# Designing a minibinder for an archaeal macroglobulin domain-containing protein

The target is a macroglobulin domain-containing protein from a Methanosarcinales archaeon, possibly just one domain of it.

Target sequence: MREYDAGETAYIEIETRDKYDDLVDPSSVTIDIFDTNGNKVSTGSAARKGTGNYFYTYTIPATAVSASTYTAKATVINSSDFVTIKRARFKVRR

Starting binder: QSPQQILQELKASLQRNLAKQAKQTDPEDRRDTQLLIDSDRKNIGKIEKLLAAGKVQEAAAYIKKMMATSKIKMLPEGGSSSDAEVVDEDQ

Predicted structure:
Amino acid sequence: MREYDAGETAYIEIETRDKYDDLVDPSSVTIDIFDTNGNKVSTGSAARKGTGNYFYTYTIPATAVSASTYTAKATVINSSDFVTIKRARFKVRR
Amino acid sequence: QSPQQILQELKASLQRNLAKQAKQTDPEDRRDTQLLIDSDRKNIGKIEKLLAAGKVQEAAAYIKKMMATSKIKMLPEGGSSSDAEVVDEDQ
């Protein structure tokens, strides 16, 4: 599990490939960030940095509680409307 | 993997997602599962229509695009992609 200090910026990357392992652009990449209580604290579209490569940033509040856990949820919809939902957790270490 | 095999896998996925949603109480989880159900139904319908029309190559091309994979990575602040932590939690 990735750890950050309160006030740091979590950098979330999404990589999308076809079944031949080639990078491919989806129709949309939506990021939702949930705090340790399950509250949605951020949402938006991931920005494209290249074919099949997307990113999203979330700045952790300076007041975030030590050892609290956040969830980044990526909802990826491809050009055939196939839906993939991926989650990554990260933790406030101090 | 043939279009017919993929179609059977999608039908199994749809049934698993329907059964999963029937047991879910959290609204966010139910919304996520509904997205997967809707996707499975749409893809099943598209592939069945193409196969019924004898358009096997078009069905295969559709499946290729449908089978895209995604990975989520977390980087340290200002970090390199070589430090990325890959987490894969399929729904």

Nothing here was tested at the bench: all structures and outcomes are computed predictions.

## 1. What does S39Q + K73D do to the starting binder?

It scores below the start, which remains the baseline, the best design so far. The binder's position 39 lies in helix 2 and position 73 in strand 1. Neither design docks in a reliable way, so contacts cannot explain the drop.

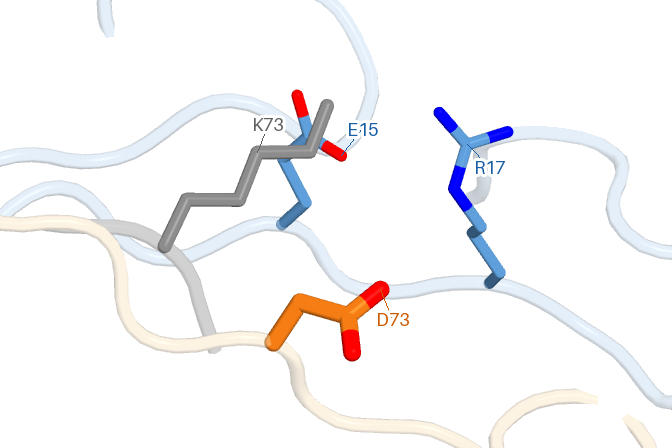
K73D near target E15 and R17, with the old binder overlaid on the new pose; close-ups show old side chains in gray, new ones in orange and target residues in blue. Dashes in these pictures mark polar contacts in a single prediction; the text counts only contacts that most of the models share.

## 2. How does A68V + L75F + V87E fare?

It scores far above the start and becomes the baseline, now with a credible binding pose. The binder's loop residue V68 rests against target T16 and N78. In strand 1, F75 lies against target Y11 and E13, while its backbone hydrogen-bonds to Y11 and Y4. In strand 2, E87 touches target A88 and bonds to the backbone of R89. Larger nonpolar groups at 68 and 75 may help seat the binder, but no single substitution can take the credit.

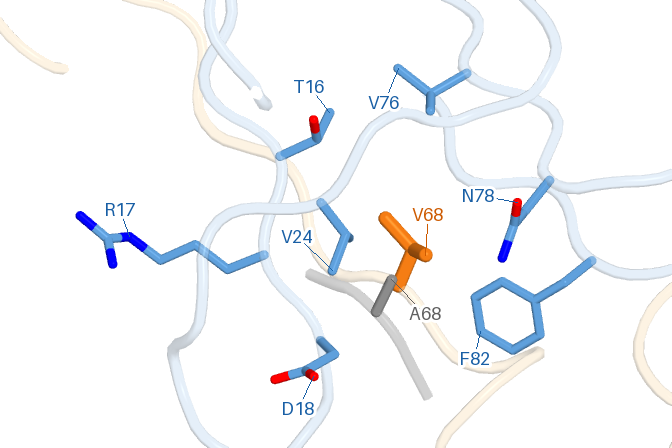
A68V among target T16, R17, D18, V24, V76, N78 and F82.

## 3. What comes of N43H + E77P?

The pair is superior by the score and is carried forward. In binder helix 2, N43 only grazed target D81 and F82, whereas H43 lies against F82 and hydrogen-bonds to the backbone of S80. In the loop after strand 1, P77 contacts target Y4 and E8, giving up glutamate's bond to the T9 backbone but removing a negative charge beside E8. Either change could plausibly help.

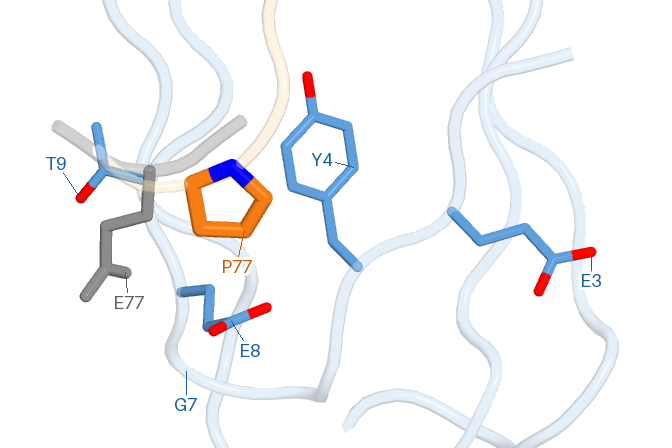
E77P beside target Y4, E8 and T9.

## 4. Where does D32E leave the design?

It scores below the baseline and is dropped. In binder helix 2, both acids form salt bridges with target K73 and R87 and touch I85, though the longer glutamate fits less closely against K73. These small differences do not clearly explain the loss.

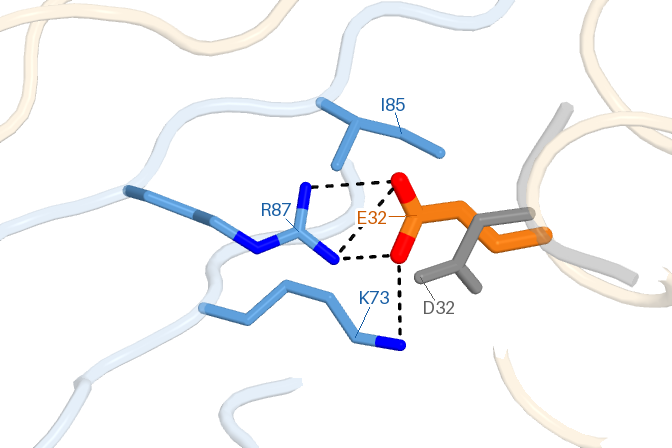
D32E with target K73, I85 and R87.

## 5. What happens with K71R + F75P?

The score holds about level, and the baseline stays. In binder strand 1, R71 keeps lysine's backbone pairing with target E15. P75 still touches target Y11 and E13, but the backbone bonds to Y4 and Y11 disappear, which fits proline's lack of an amide hydrogen. This end of the strand appears forgiving, unless R71 is compensating.

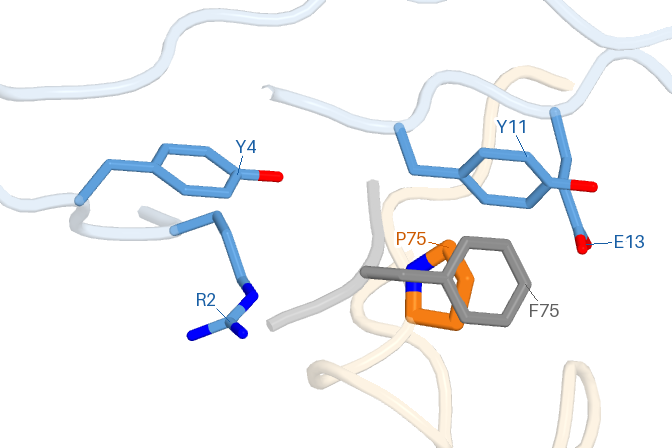
F75P near target R2, Y4, Y11 and E13.

## 6. How does D83F compare?

It scores about the same and is not kept. The binder's loop residue D83 hydrogen-bonded through its backbone to target R2, while F83 finds no lasting partner. That bond seems dispensable, and the aromatic ring adds no interface.

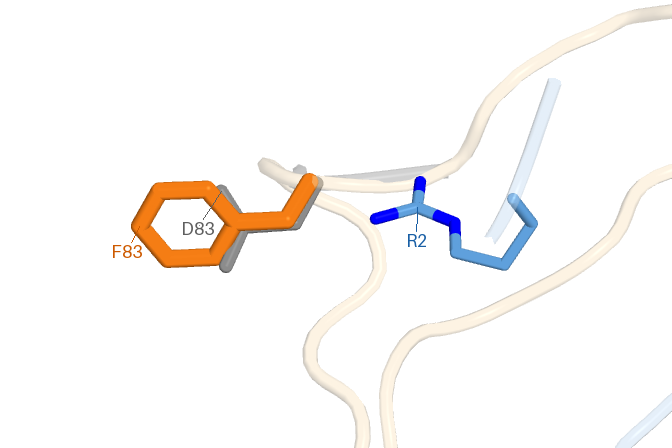
D83F near target R2.

## 7. What follows from I72N + E85Y?

This design is far inferior by the score and is discarded. In binder strand 1, I72 nestled among target I12, A72, K86 and A88. N72 instead meets target T16, R17 and T84, suggesting that the strand has shifted. In strand 2, E85 had a salt bridge with target R2 and a hydrogen bond to the M1 backbone, whereas Y85 makes no persistent contact. Losing a hydrophobic anchor, a charge pair or both could be responsible.

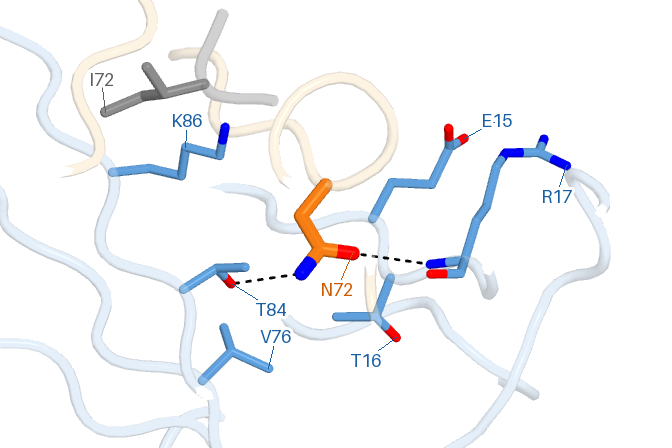
I72N near target T16, R17 and T84, with the old binder overlaid on the new pose.

## 8. What is the effect of K73S + P76A?

The score is essentially unchanged, so the baseline stands. The binder's S73 loses lysine's salt bridge with target E15 but retains the backbone pairing with E13. In the next loop, P76 leaned on target R2, while A76 only brushes R2 and Y4. Neither original side chain looks essential.

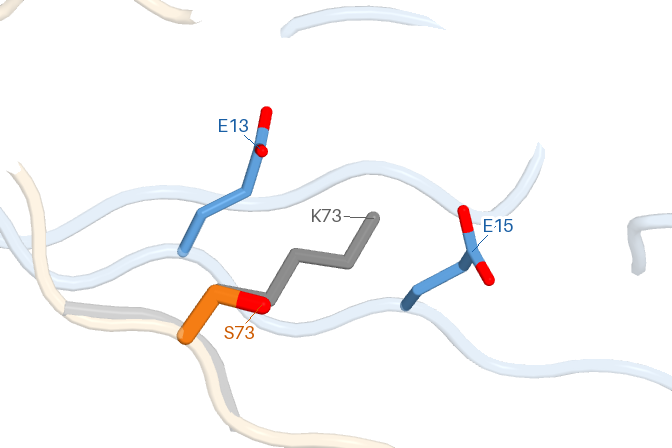
K73S beside target E13 and E15.

## 9. How does K65E + I72M turn out?

It scores level with the baseline and is set aside. Binder position 65, in helix 3, hardly reaches target N78 and S80 with either charge. M72 keeps isoleucine's neighbours and also reaches target I14, K73 and A74. The pocket appears to accept another hydrophobic shape, though the added contact brings the pair no advantage.

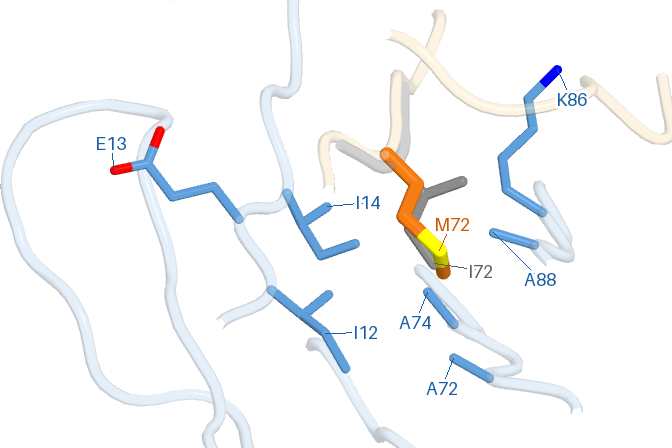
I72M among target I12, I14, A72, A74, K86 and A88.

## 10. What does L10V + M74D + P76Q bring?

The trio scores far below the baseline and is rejected. In binder strand 1, M74 lay among target R2, Y4, I12, A88 and F90, with a backbone bond to R2. D74 loses all of this and merely skims target E13. The other losses are smaller: V10 in helix 1 gives up a faint touch on target F82, and Q76 loosens the contact with R2. Putting a charge into a largely hydrophobic pocket is the likeliest cause, although M74D is not tested alone.

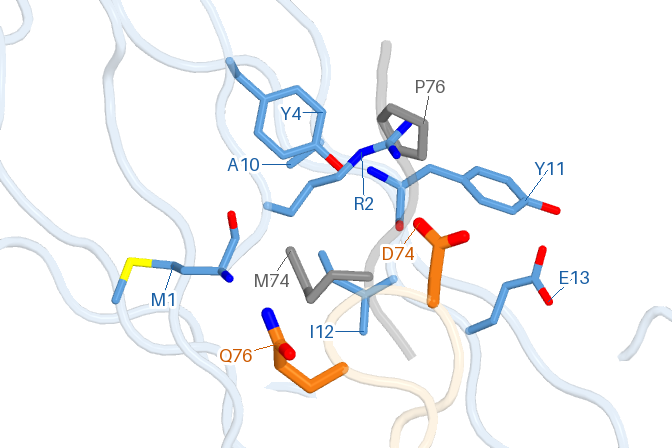
M74D and P76Q near target R2, Y4, I12 and E13.

## 11. Where does K42R + V68A + E85P land?

By the score it is far inferior, and the baseline is retained. The model can no longer place the binder with confidence. Previously, K42 in binder helix 2 formed a salt bridge with target D81, V68 sat against target T16, N78 and F82, and E85 held target M1 and R2. Alanine fills less space than valine, and proline removes a charge and can disrupt a strand. Both are plausible causes, but K42R cannot be excluded.

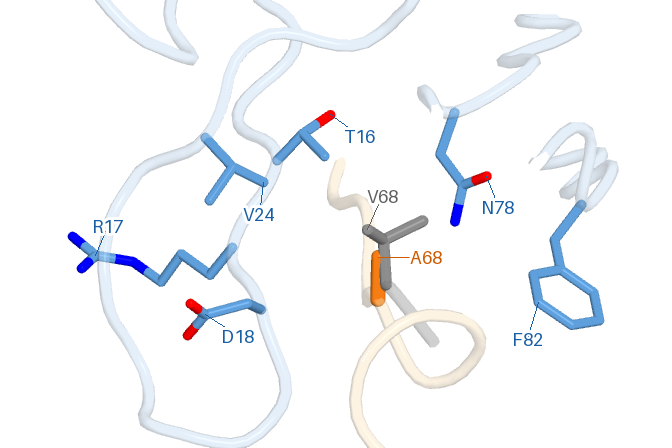
V68A near target T16, N78 and F82.

## 12. What does K73M change?

The score barely moves, and lysine stays. The binder's M73 loses the salt bridge with target E15, lies against E13 and preserves the backbone pairing there. As with serine, the main chain seems to matter more than the positive charge.

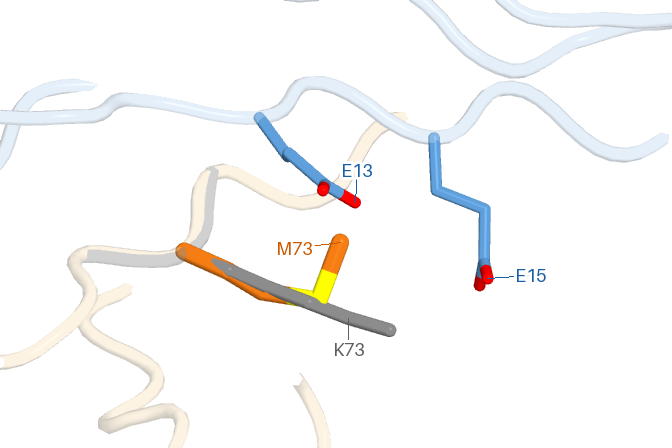
K73M alongside target E13 and E15.

## 13. How does the design respond to E28S?

It scores on a par with the baseline and is not adopted. In binder helix 2, E28 touched target F34 and formed salt bridges with target K40 and K73, while S28 scarcely reaches K73. Those bridges may be worth little, or their loss may be offset by easing repulsion from the binder's own D32.

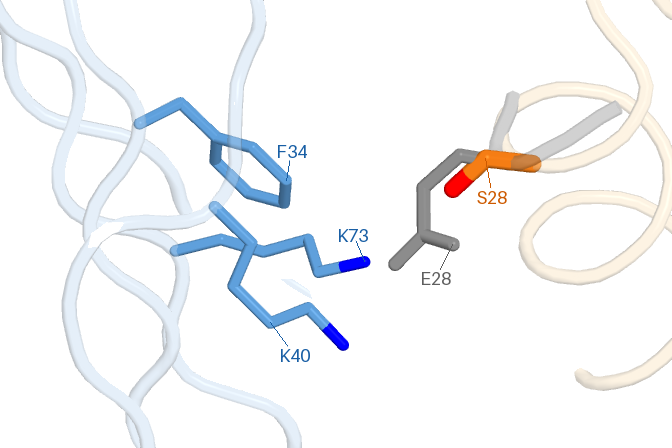
E28S near target F34, K40 and K73.

## 14. What results from M66H?

It scores above the baseline and replaces it. In binder helix 3, M66 touched target F82 and bonded through its backbone to N78. H66 keeps that bond and trades the F82 contact for S79 and S80, hydrogen-bonding to both the backbone and side chain of S79. A polar ring probably suits this serine-rich turn better than methionine. Salt bridges also appear from binder E9 to target K19 and from binder D29 to target R87, and these may contribute.

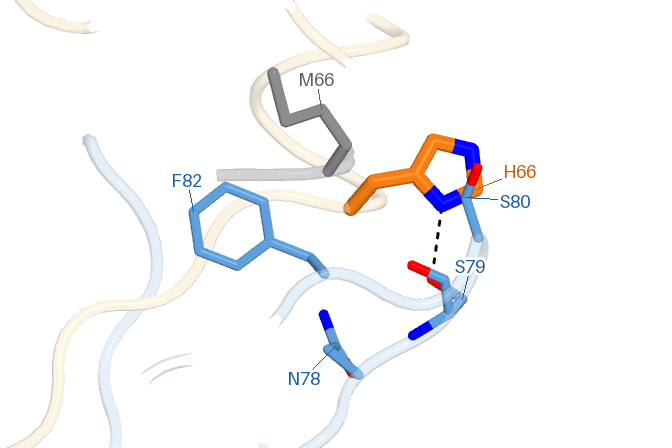
M66H with target N78, S79, S80 and F82.

## 15. What about A60Q?

It ties roughly with the new baseline and is left out. Both residues, in binder helix 3, make only glancing contact with target Y20, so the longer side chain seems to find nothing useful.

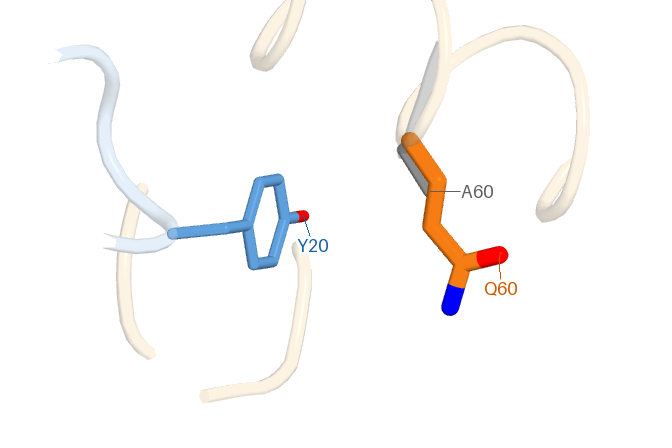
A60Q near target Y20.

## 16. How does P77E perform?

The two designs score alike, and proline is retained. The binder's E77 again sits beside the like-charged target E8, losing the Y4 contact but regaining the bond to the T9 backbone. These effects may cancel. This hints that N43H supplied the gain in round 3, although the baseline has since changed.

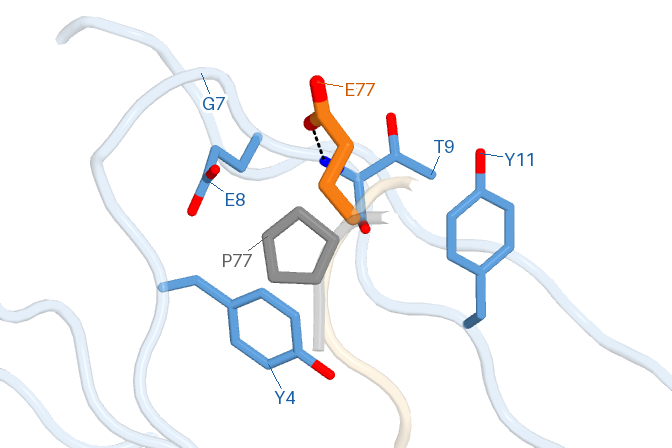
P77E beside target Y4, E8 and T9.

## 17. What is the outcome of D88E?

The score is about even, leaving the baseline in place. In the binder's tail, E88 still touches target K86 but lacks aspartate's salt bridge to it. That bridge apparently contributes little.

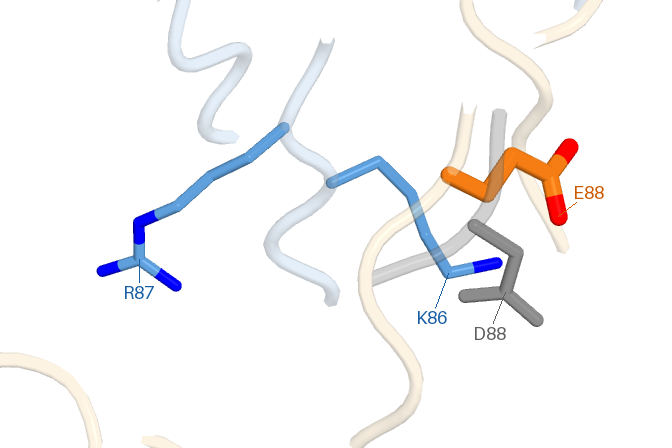
D88E near target K86 and R87.

## 18. What does D32E do alongside H66?

This time it scores about the same as the baseline, and it is not kept. The binder's E32 again preserves the salt bridges with target K73 and R87 and the contact with I85. The contacts do not show why the penalty of round 4 is absent, but glutamate helps in neither setting.

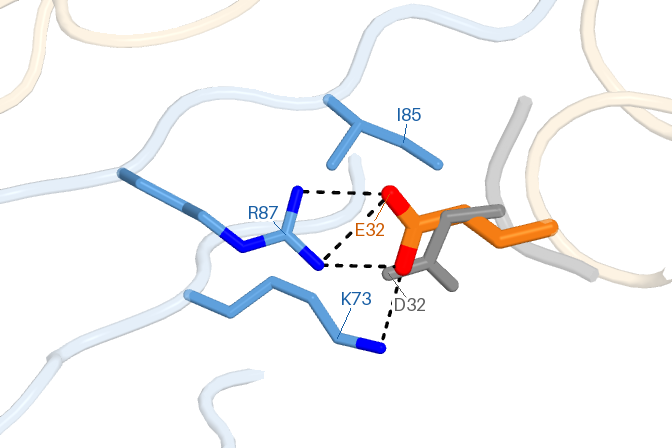
D32E next to target K73, I85 and R87.

## Which design is best overall?

The design from round 14 scores far above the start and has a confidently predicted interface. It carries N43H + M66H + A68V + L75F + E77P + V87E.

Final binder: QSPQQILQELKASLQRNLAKQAKQTDPEDRRDTQLLIDSDRKHIGKIEKLLAAGKVQEAAAYIKKHMVTSKIKMFPPGGSSSDAEVEDEDQ

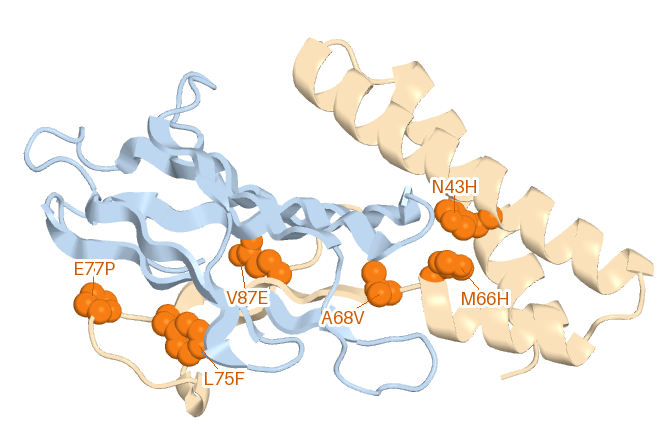
The whole final complex, with the target in pale blue, the binder in pale orange and side chains that differ from the start as orange spheres.

## What does this target want from a binder?

The predictions favor a binder strand, here residues 69 to 75, that pairs its backbone with target R17, E15, E13 and Y11. Hydrophobic side chains appear to anchor it: isoleucine or methionine at 72 against target I12, A72 and A88, and methionine at 74 against Y4, I12 and F90.

Around the target's N78 to F82 turn, they favor valine at binder position 68 and hydrogen-bonding histidines at 66 and probably 43. Only M66H improves the score as a lone substitution. Acidic residues complement the target's arginines, with binder D32 facing R87 and binder E85 facing R2, but the salt bridges made by binder positions 28, 73 and 88 seem optional.

The predictions argue against polar or charged residues at binder positions 72 and 74, shrinking V68, and replacing E85 with tyrosine or proline, though each warning comes from combined substitutions. Adding bulk at peripheral binder positions such as 60 and 83 brings no predicted gain in binding.